# Single-residue changes in a nanobody designed against a DUF488 family protein

The target was a DUF488 family protein from Eubacteriales.

Target sequence: MEIFTIGHSNYPYEKFISMIKKHDINCVVDIRETPYSKYNVQYNREAFKESLKKDNIAYIYMGNEFGAKRQTKESYNEEGYADFTKVIKEDIFLKGVERLKKGIEMGYKIVLLAAMQDPIRCHRSIMLGRYLNQNGFDIKYILHEGNLGNQNDIEESLLNK

Starting nanobody, numbered sequentially along the chain: QVQLQESGGGLVQAGGSLRLSCAASGSTSGINYMGWYRQAPGKEREQVAGILDDGRTNYADSVKGRFTISRDNDTVYLQMNSLKPEDTAVYYCAATEGDEDLIWDPPDYWGQGTQVTVSS

Modelled complex:
Amino acid sequence: MEIFTIGHSNYPYEKFISMIKKHDINCVVDIRETPYSKYNVQYNREAFKESLKKDNIAYIYMGNEFGAKRQTKESYNEEGYADFTKVIKEDIFLKGVERLKKGIEMGYKIVLLAAMQDPIRCHRSIMLGRYLNQNGFDIKYILHEGNLGNQNDIEESLLNK
Amino acid sequence: QVQLQESGGGLVQAGGSLRLSCAASGSTSGINYMGWYRQAPGKEREQVAGILDDGRTNYADSVKGRFTISRDNDTVYLQMNSLKPEDTAVYYCAATEGDEDLIWDPPDYWGQGTQVTVSS
């Protein structure tokens, strides 16, 4: 099951939309726990959803499922950071994965949206991508020029930096 | 409080066409998404096509290019072309209330289903 991921960074909306249209994306799944920023207001949830609608692209918010902030304290380690080995056992996380599968079965071509463009700088996106790649998804990373990287390429880049 | 009435099912030979219709009645103002699902014997019910109230559509990969969903007010149509024996199923109309975020969730309302049989 093919699925894409992208970080919006500070790109103008026109650049963002051109990058995802290269891959025939028709659905953005927003995984940001807080889809609002005073610096990148073009990606604030309501404005962004409206812009995507004009480009015939669906918007699904899944920040509760996949965001950095977890609803249960049991998913945090002793240092107060979310532990992804515990996150993948949460009912809400697993329900989110099943929702992604349903969307793909319904014919949606999905991009997961995070804030940072550089996957190396977004540990949560890398760990989510790893889990999905191990669980029947084929993860494609949309890079700053619209080119694709796969999970192995991104993880190898981290090891060789 | 929403009723869905399907019509247009039947028997057709492979390569043929059928057009299904679904009329929604009752308290329909909250319906933002309507779709067609199908269930073959012994299989899970699956969506084949959906349409939002603003006209955006989606299609399962198995029917892309062969099926077309369209909407006229509270009536939704499924034009099925180039039919194959594997399209044989009970076809259900379904409707979802609420925001676009819910279109991947189970529908709120279902029709009773109409049989489509494609003979080889």
């Amino acid at each position: 099951m093919e699925i894409f991921t992208i970080g919006h960074s500070n790109y103008p909306y026109e650049k963002f939309i051109s990058m995802i249209k290269k891959h025939d994306i028709n659905c953005v799944v927003d995984i940001r726990e807080t889809p609002y920023s005073k610096y990148n207001v073009q990606y604030n949830r309501e404005a962004f959803k409206e812009s995507l609608k004009k480009d015939n692209i669906a918007y699904i918010y899944m920040g509760n499922e996949f965001g950095a902030k977890r609803q249960t304290k049991e998913s945090y380690n002793e240092e107060g950071y979310a532990d992804f080995t515990k996150v993948i056992k949460e009912d809400i996380f697993l329900k989110g994965v099943e929702r992604l599968k349903k969307g793909i079965e319904m014919g949606y071509k999905i991009v997961l949206l995070a804030a940072m463009q550089d996957p190396i700088r977004c540990h949560r996106s890398i760990m989510l991508g790893r889990y999905l790649n191990q669980n029947g998804f084929d993860i494609k990373y949309i890079l700053h020029e619209g080119n694709l990287g796969n999970q192995n390429d991104i993880e190898e880049s981290l090891l060789n930096k | 409080q929403v009723q869905l009435q399907e019509s247009g099912g039947g028997l057709v030979q492979a390569g043929g066409s059928l057009r299904l219709s679904c009329a929604a009645s009752g308290s329909t103002s909250g319906i933002n998404y309507m779709g067609w699902y199908r269930q073959a014997p012994g299989k899970e019910r699956e969506q084949v096509a959906g349409i939002l109230d603003d006209g955006r559509t989606n299609y399962a990969d198995s029917v892309k290019g062969r099926f077309t969903i369209s909407r006229d007010n509270d009536t939704v149509y499924l034009q099925m072309n180039s039919l194959k024996p594997e399209d044989t199923a009970v076809y259900y109309c379904a409707a979802t209330e609420g925001d676009e975020d819910l279109i991947w969730d189970p529908p709120d309302y279902w029709g009773q289903g109409t049989q489509v049989t494609v003979s080889s």

All structures and binding outcomes described here were computed predictions, not measurements.

## Design 1: W104L

Benchmarked against the starting nanobody, the initial baseline, the W104L variant ranked far lower for predicted binding. W104, in the binder's CDR3 loop, had filled a largely hydrophobic pocket between target strand residues C27, V29, I60 and I110 and the stretch bearing R99, L100, G103, M106 and Y108. With leucine, no reliable complex was predicted. Leucine is also hydrophobic, so the pocket probably needed a broad, flat ring as well.

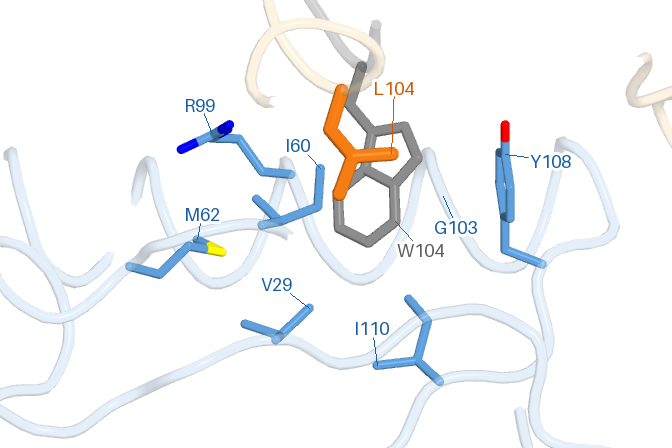
W104L is shown with the old side chain in gray, the new one in orange, and target residues including V29, I60, Y108 and I110 in blue. In every panel, a dashed line is a polar contact in that particular model; the text counts only contacts that most of the models share.

## Design 2: N58V

With N58V, predicted binding weakened sharply. N58, in the binder's CDR2, had formed hydrogen bonds with the backbone of target M106 and with target Y108, against which it also packed. The variant could not be placed with confidence. A valine side chain cannot form hydrogen bonds, which plausibly accounted for the loss.

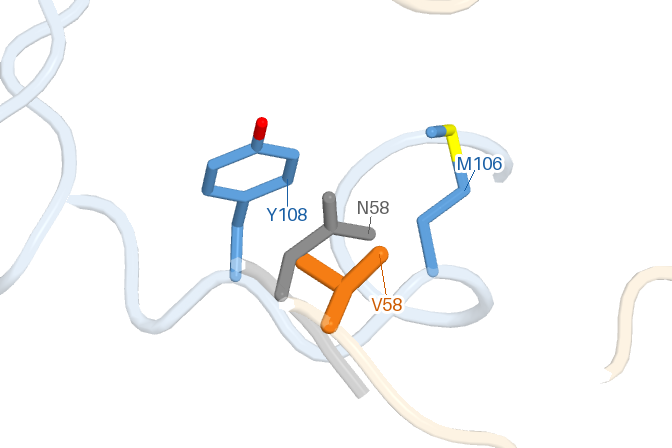
N58V is shown beside target M106 and Y108.

## Design 3: I103L

For I103L, the direction of predicted binding was steeply downward. I103 in CDR3 had rested against target I60 and Y108, whereas leucine reached only Y108. The two side chains are the same size but branch at different carbons, so the fit against I60 appeared to depend on shape.

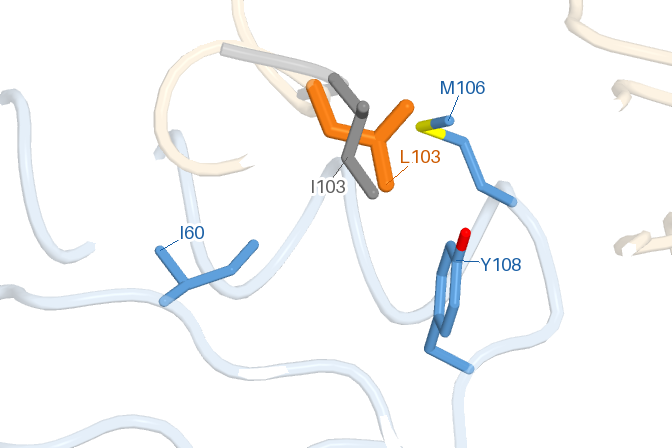
I103L is shown with target I60, M106 and Y108.

## Design 4: L102N

Scoring L102N suggested better binding in the modelled complex. Neither leucine nor asparagine at this CDR3 position made a consistent contact with the target, so the contacts did not explain the gain. A polar side chain may simply have suited an exposed part of the loop. L102N was carried forward in the baseline.

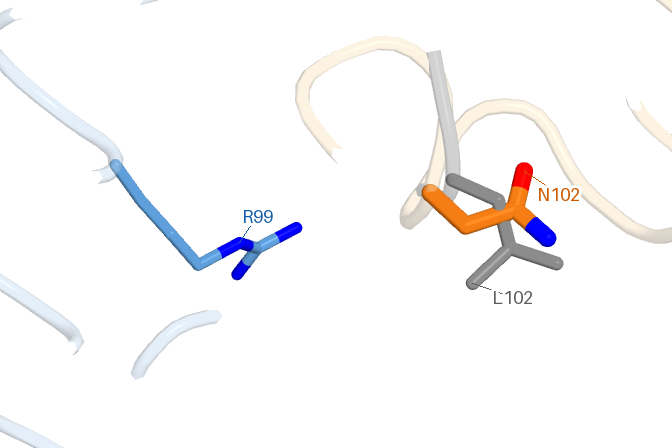
L102N is shown near target R99.

## Design 5: D101S

The D101S variant roughly matched the baseline in predicted affinity. D101 in CDR3 had formed a salt bridge with target R45 and a hydrogen bond to the backbone of target Y61, while its own backbone bonded to target R99. Serine kept only the bond to R99, which suggested that the charge was dispensable here. The change was not retained.

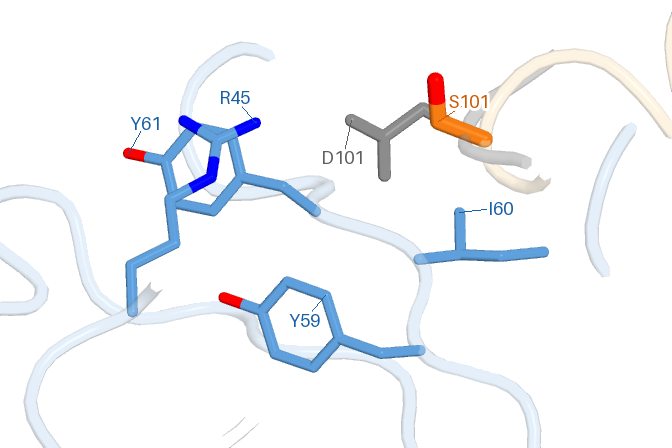
D101S is shown with target R45, Y59, I60 and Y61.

## Design 6: D99W

Compared with the baseline, D99W ranked far lower for predicted binding. The binder's D99, in CDR3, had formed a salt bridge with K49 on a target helix, and the variant had no dependable binding mode. Either the missing charge or the added bulk could have been responsible.

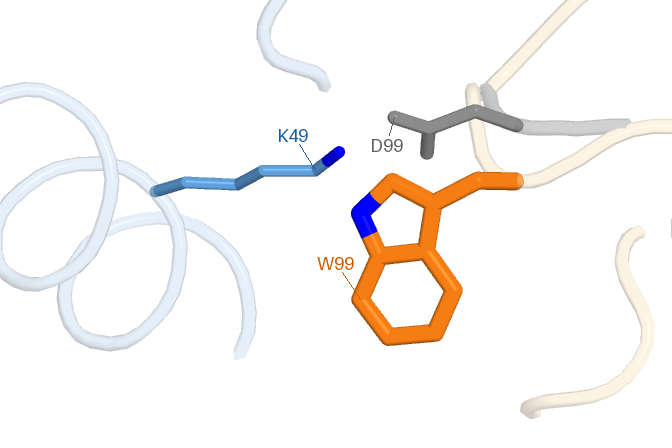
D99W is laid onto the earlier design's pose beside target K49.

## Design 7: W104N

With W104N, modelled binding became much weaker. Tryptophan had made broad contact with the pocket around target I60, M106 and I110, but asparagine yielded no credible complex. A small amide would probably leave much of this pocket empty and find few partners for its polar atoms.

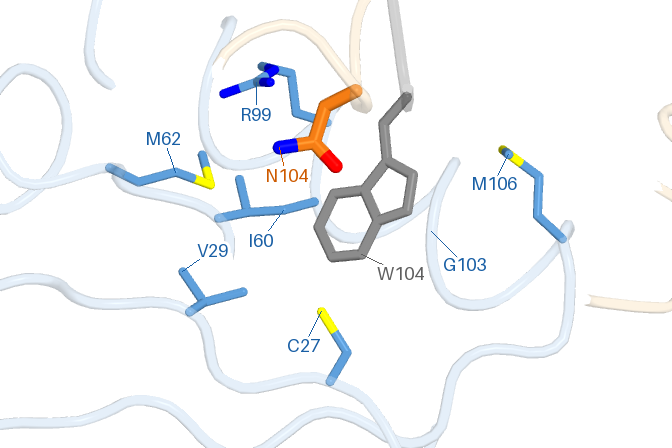
W104N is overlaid on the earlier design's pose among target residues including C27, V29, I60 and M106.

## Design 8: E100W

E100W sent predicted binding sharply downward. The binder's E100, in CDR3, had lain against target K49 and formed a hydrogen bond to the backbone of target Y59. With tryptophan, the binder's position became uncertain. A flexible acidic side chain likely suited this spot beside a lysine better than a large, rigid ring did.

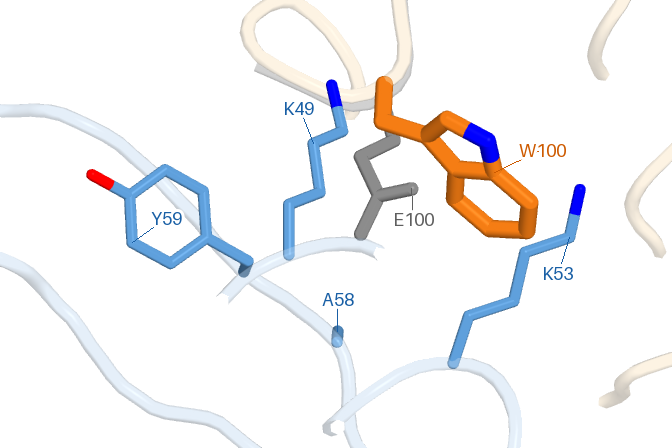
E100W is shown with target K49, K53, A58 and Y59.

## Design 9: R56W

Evaluation of R56W pointed to much poorer predicted binding. R56 in CDR2 had packed along target K53 and N56 and donated a hydrogen bond to the backbone of target I57. No convincing arrangement emerged for the variant, perhaps because tryptophan lacked the reach and flexibility to follow this polar surface.

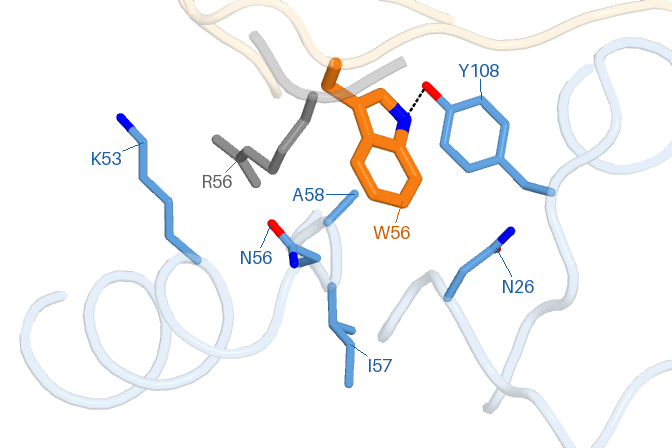
R56W is shown among target residues including K53, N56 and I57.

## Design 10: W104T

In the W104T variant, predicted affinity fell far below the baseline. The packing of tryptophan between the target's strands and the helix carrying G103 and M106 gave way to an unreliable model. Threonine, although it offers a methyl group, was presumably too short and too polar to stand in for an aromatic ring.

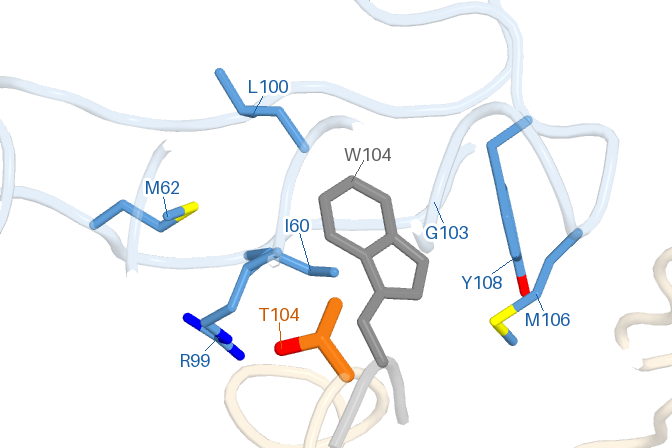
W104T is laid onto the earlier design's pose near target I60, G103, M106 and Y108.

## Design 11: D54Q

Set against the baseline, D54Q ranked higher for predicted binding. D54 in CDR2 had packed against target K53 and formed a salt bridge with it, whereas glutamine made no persistent contact. Other contacts shifted too. Binder R56 exchanged its hydrogen bond to the backbone of target I57 for packing against that residue, and came close to the like charge of K53. Binder D101 gained packing against target Y61, while binder E100 lost its hydrogen bond to the backbone of target Y59.

These contacts did not readily explain the gain, since several of the shifts would ordinarily be unfavorable. They did suggest that the salt bridge to K53 was unnecessary. D54Q joined L102N in the baseline.

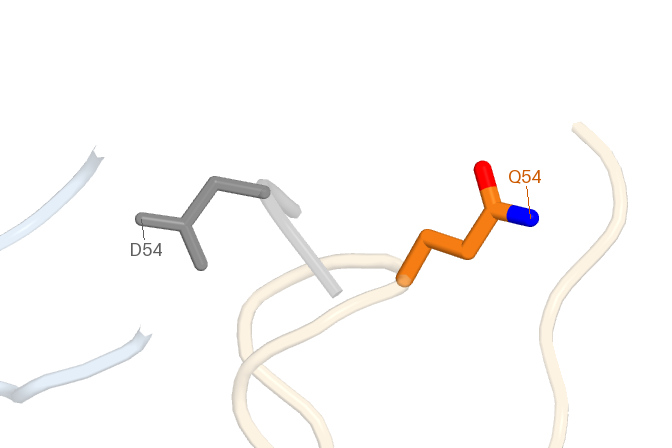
D54Q is shown with the old binder laid onto the new pose and no target residue close enough to be drawn.

## Design 12: W104S

With W104S, predicted binding dropped steeply. Tryptophan had still occupied the same target pocket in the updated baseline, and the serine variant found no well-defined placement. Serine offers very little nonpolar surface, so it probably could not replace the packing against target I60, Y108 and I110.

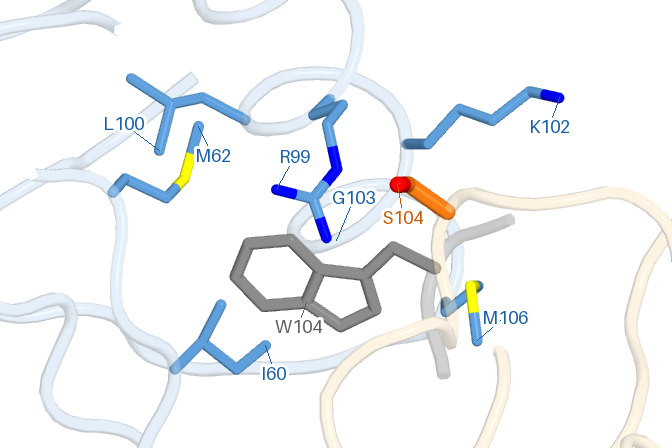
W104S is overlaid on the earlier design's pose near target I60, R99, G103 and M106.

## Design 13: W104L

When W104L was applied to the baseline carrying D54Q and L102N, predicted binding moved strongly downward. As in the starting nanobody, the extensive pocket contacts of tryptophan gave way to a complex that could not be modelled confidently. The repetition supported the inference that a branched aliphatic side chain fitted this pocket poorly.

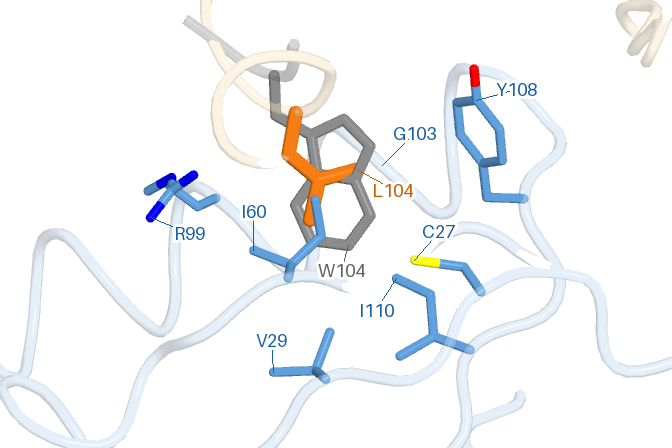
W104L is shown among target residues including C27, V29, I60 and I110.

## Design 14: D101I

Scoring D101I indicated far poorer predicted binding. Binder D101 had engaged target R45, Y61 and R99, but the isoleucine variant had no trustworthy pose. Because serine had been tolerated, loss of charge alone was an unlikely cause. More probably, a bulkier nonpolar side chain was hard to accommodate beside the polar backbone of the target strand.

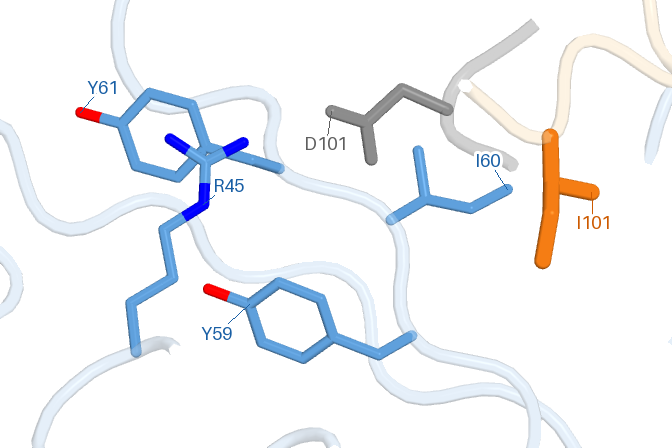
D101I is laid onto the earlier design's pose with target R45, Y59, I60 and Y61.

## Design 15: I103L

On the current baseline, the I103L variant showed greatly decreased predicted affinity. Binder I103 had packed against target I60, and this time leucine left the whole pose in doubt. In both backgrounds, isoleucine's branch close to the backbone seemed important for meeting the target strand.

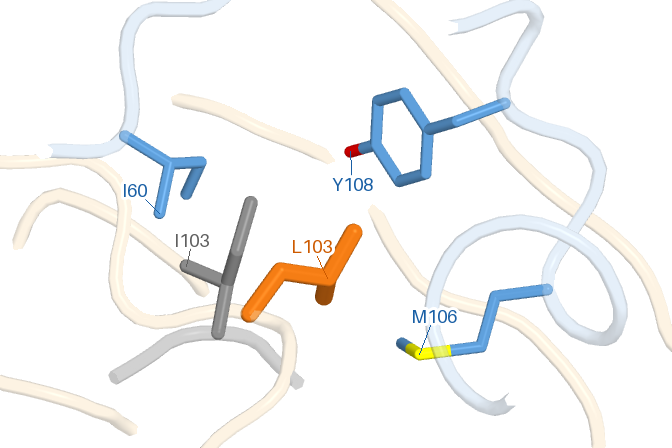
I103L is shown beside target I60, M106 and Y108.

## Design 16: Y59L

Benchmarked against the baseline, Y59L ranked about equally for predicted binding. The binder's Y59, in CDR2, had only grazed target M106 and G107, and leucine did the same. Framework residue K64 gained a hydrogen bond to the backbone of target G107, with no evident benefit. Position 59 appeared to be peripheral, and tyrosine was kept.

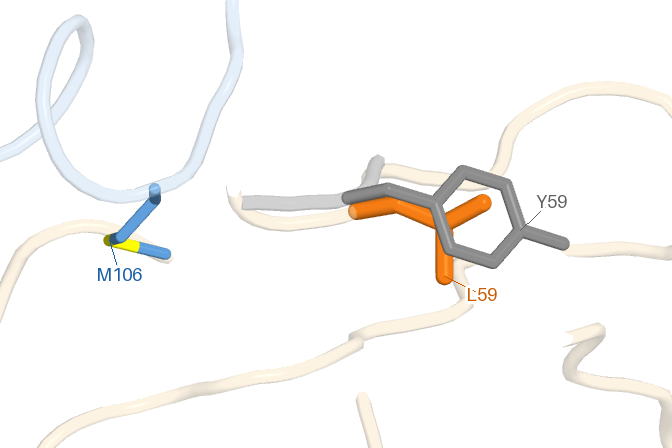
Y59L on the binder is shown near target M106.

## Design 17: W104F

With W104F, predicted binding improved. Phenylalanine preserved the packing against target C27, I60, R99, G103, M106, Y108 and I110, although it no longer reached V29 or L100. Unlike leucine, asparagine, threonine and serine, it retained a flat aromatic face, and its smaller ring may have settled into the pocket more easily. Touching more residues was evidently not an advantage in itself. W104F was added to the baseline.

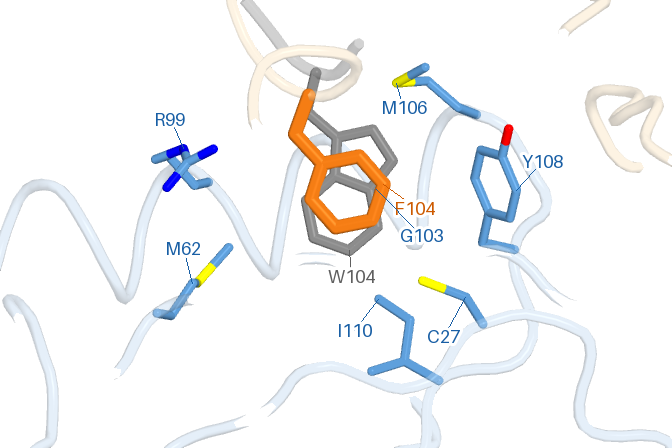
W104F is shown among target residues including C27, M106, Y108 and I110.

## Design 18: D101S

On the baseline containing F104, D101S moved predicted binding in no clear direction. Serine lost the salt bridge to target R45 and the packing against target Y61, but kept the hydrogen bonds to the Y61 backbone and to target R99. It also packed against target I60, and binder E100 regained its bond to the backbone of target Y59. A small polar residue again seemed sufficient, and the baseline kept D101.

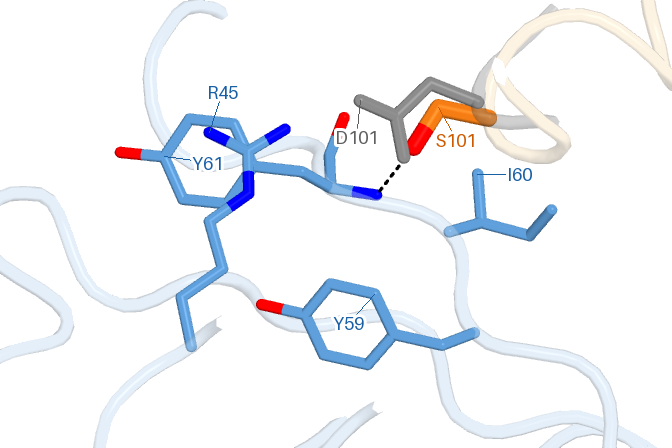
D101S is shown beside target R45, Y59, I60 and Y61.

## The final design: D54Q, L102N and W104F

The best design combined D54Q, L102N and W104F. It ranked far above the starting nanobody for predicted binding, and its interface was modelled with confidence.

Final sequence: QVQLQESGGGLVQAGGSLRLSCAASGSTSGINYMGWYRQAPGKEREQVAGILDQGRTNYADSVKGRFTISRDNDTVYLQMNSLKPEDTAVYYCAATEGDEDNIFDPPDYWGQGTQVTVSS

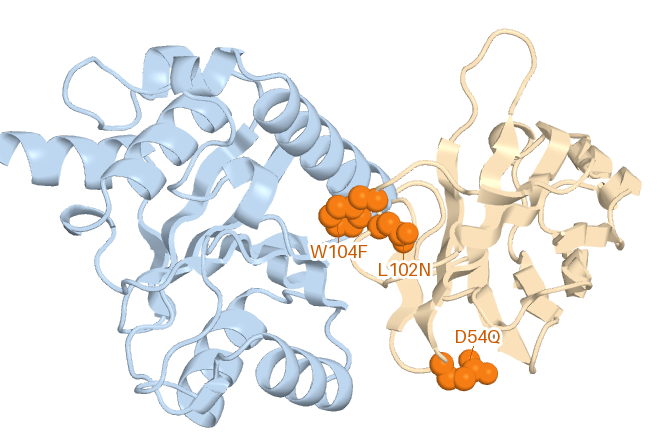
The final complex is shown with the target in pale blue, the binder in pale orange, and the side chains changed by D54Q, L102N and W104F as orange spheres.

## What the target wanted from a binder

The predictions favored an aromatic ring at binder position 104, seated in the pocket lined by target C27, I60, G103, M106, Y108 and I110. Phenylalanine was preferred to tryptophan. Beside it, position 103 called for isoleucine against target I60, where even leucine was a poor substitute.

Around this hydrophobic core, the predictions favored polar side chains on the binder: N58 bonding to target M106 and Y108, R56 lying along target K53, N56 and I57, and acidic D99 and E100 beside target K49. Each was compared with only one dissimilar replacement, so subtler alternatives remained open. Position 101 accepted a small polar residue, either aspartate or serine. The final model also placed binder Y33 and Q47 against target M106, binder K64 at the backbone of target G107, and binder D105 in a salt bridge with target R99, but these positions were never varied.

Outside the steady contacts, the neutral amides Q54 and N102 were favored on the binder for reasons that remained unclear, while position 59 tolerated leucine. The changes to avoid, by these predictions, were aliphatic or small polar residues at 104, leucine at 103, branched hydrophobic residues at 58 or 101, and tryptophan at 56, 99 or 100.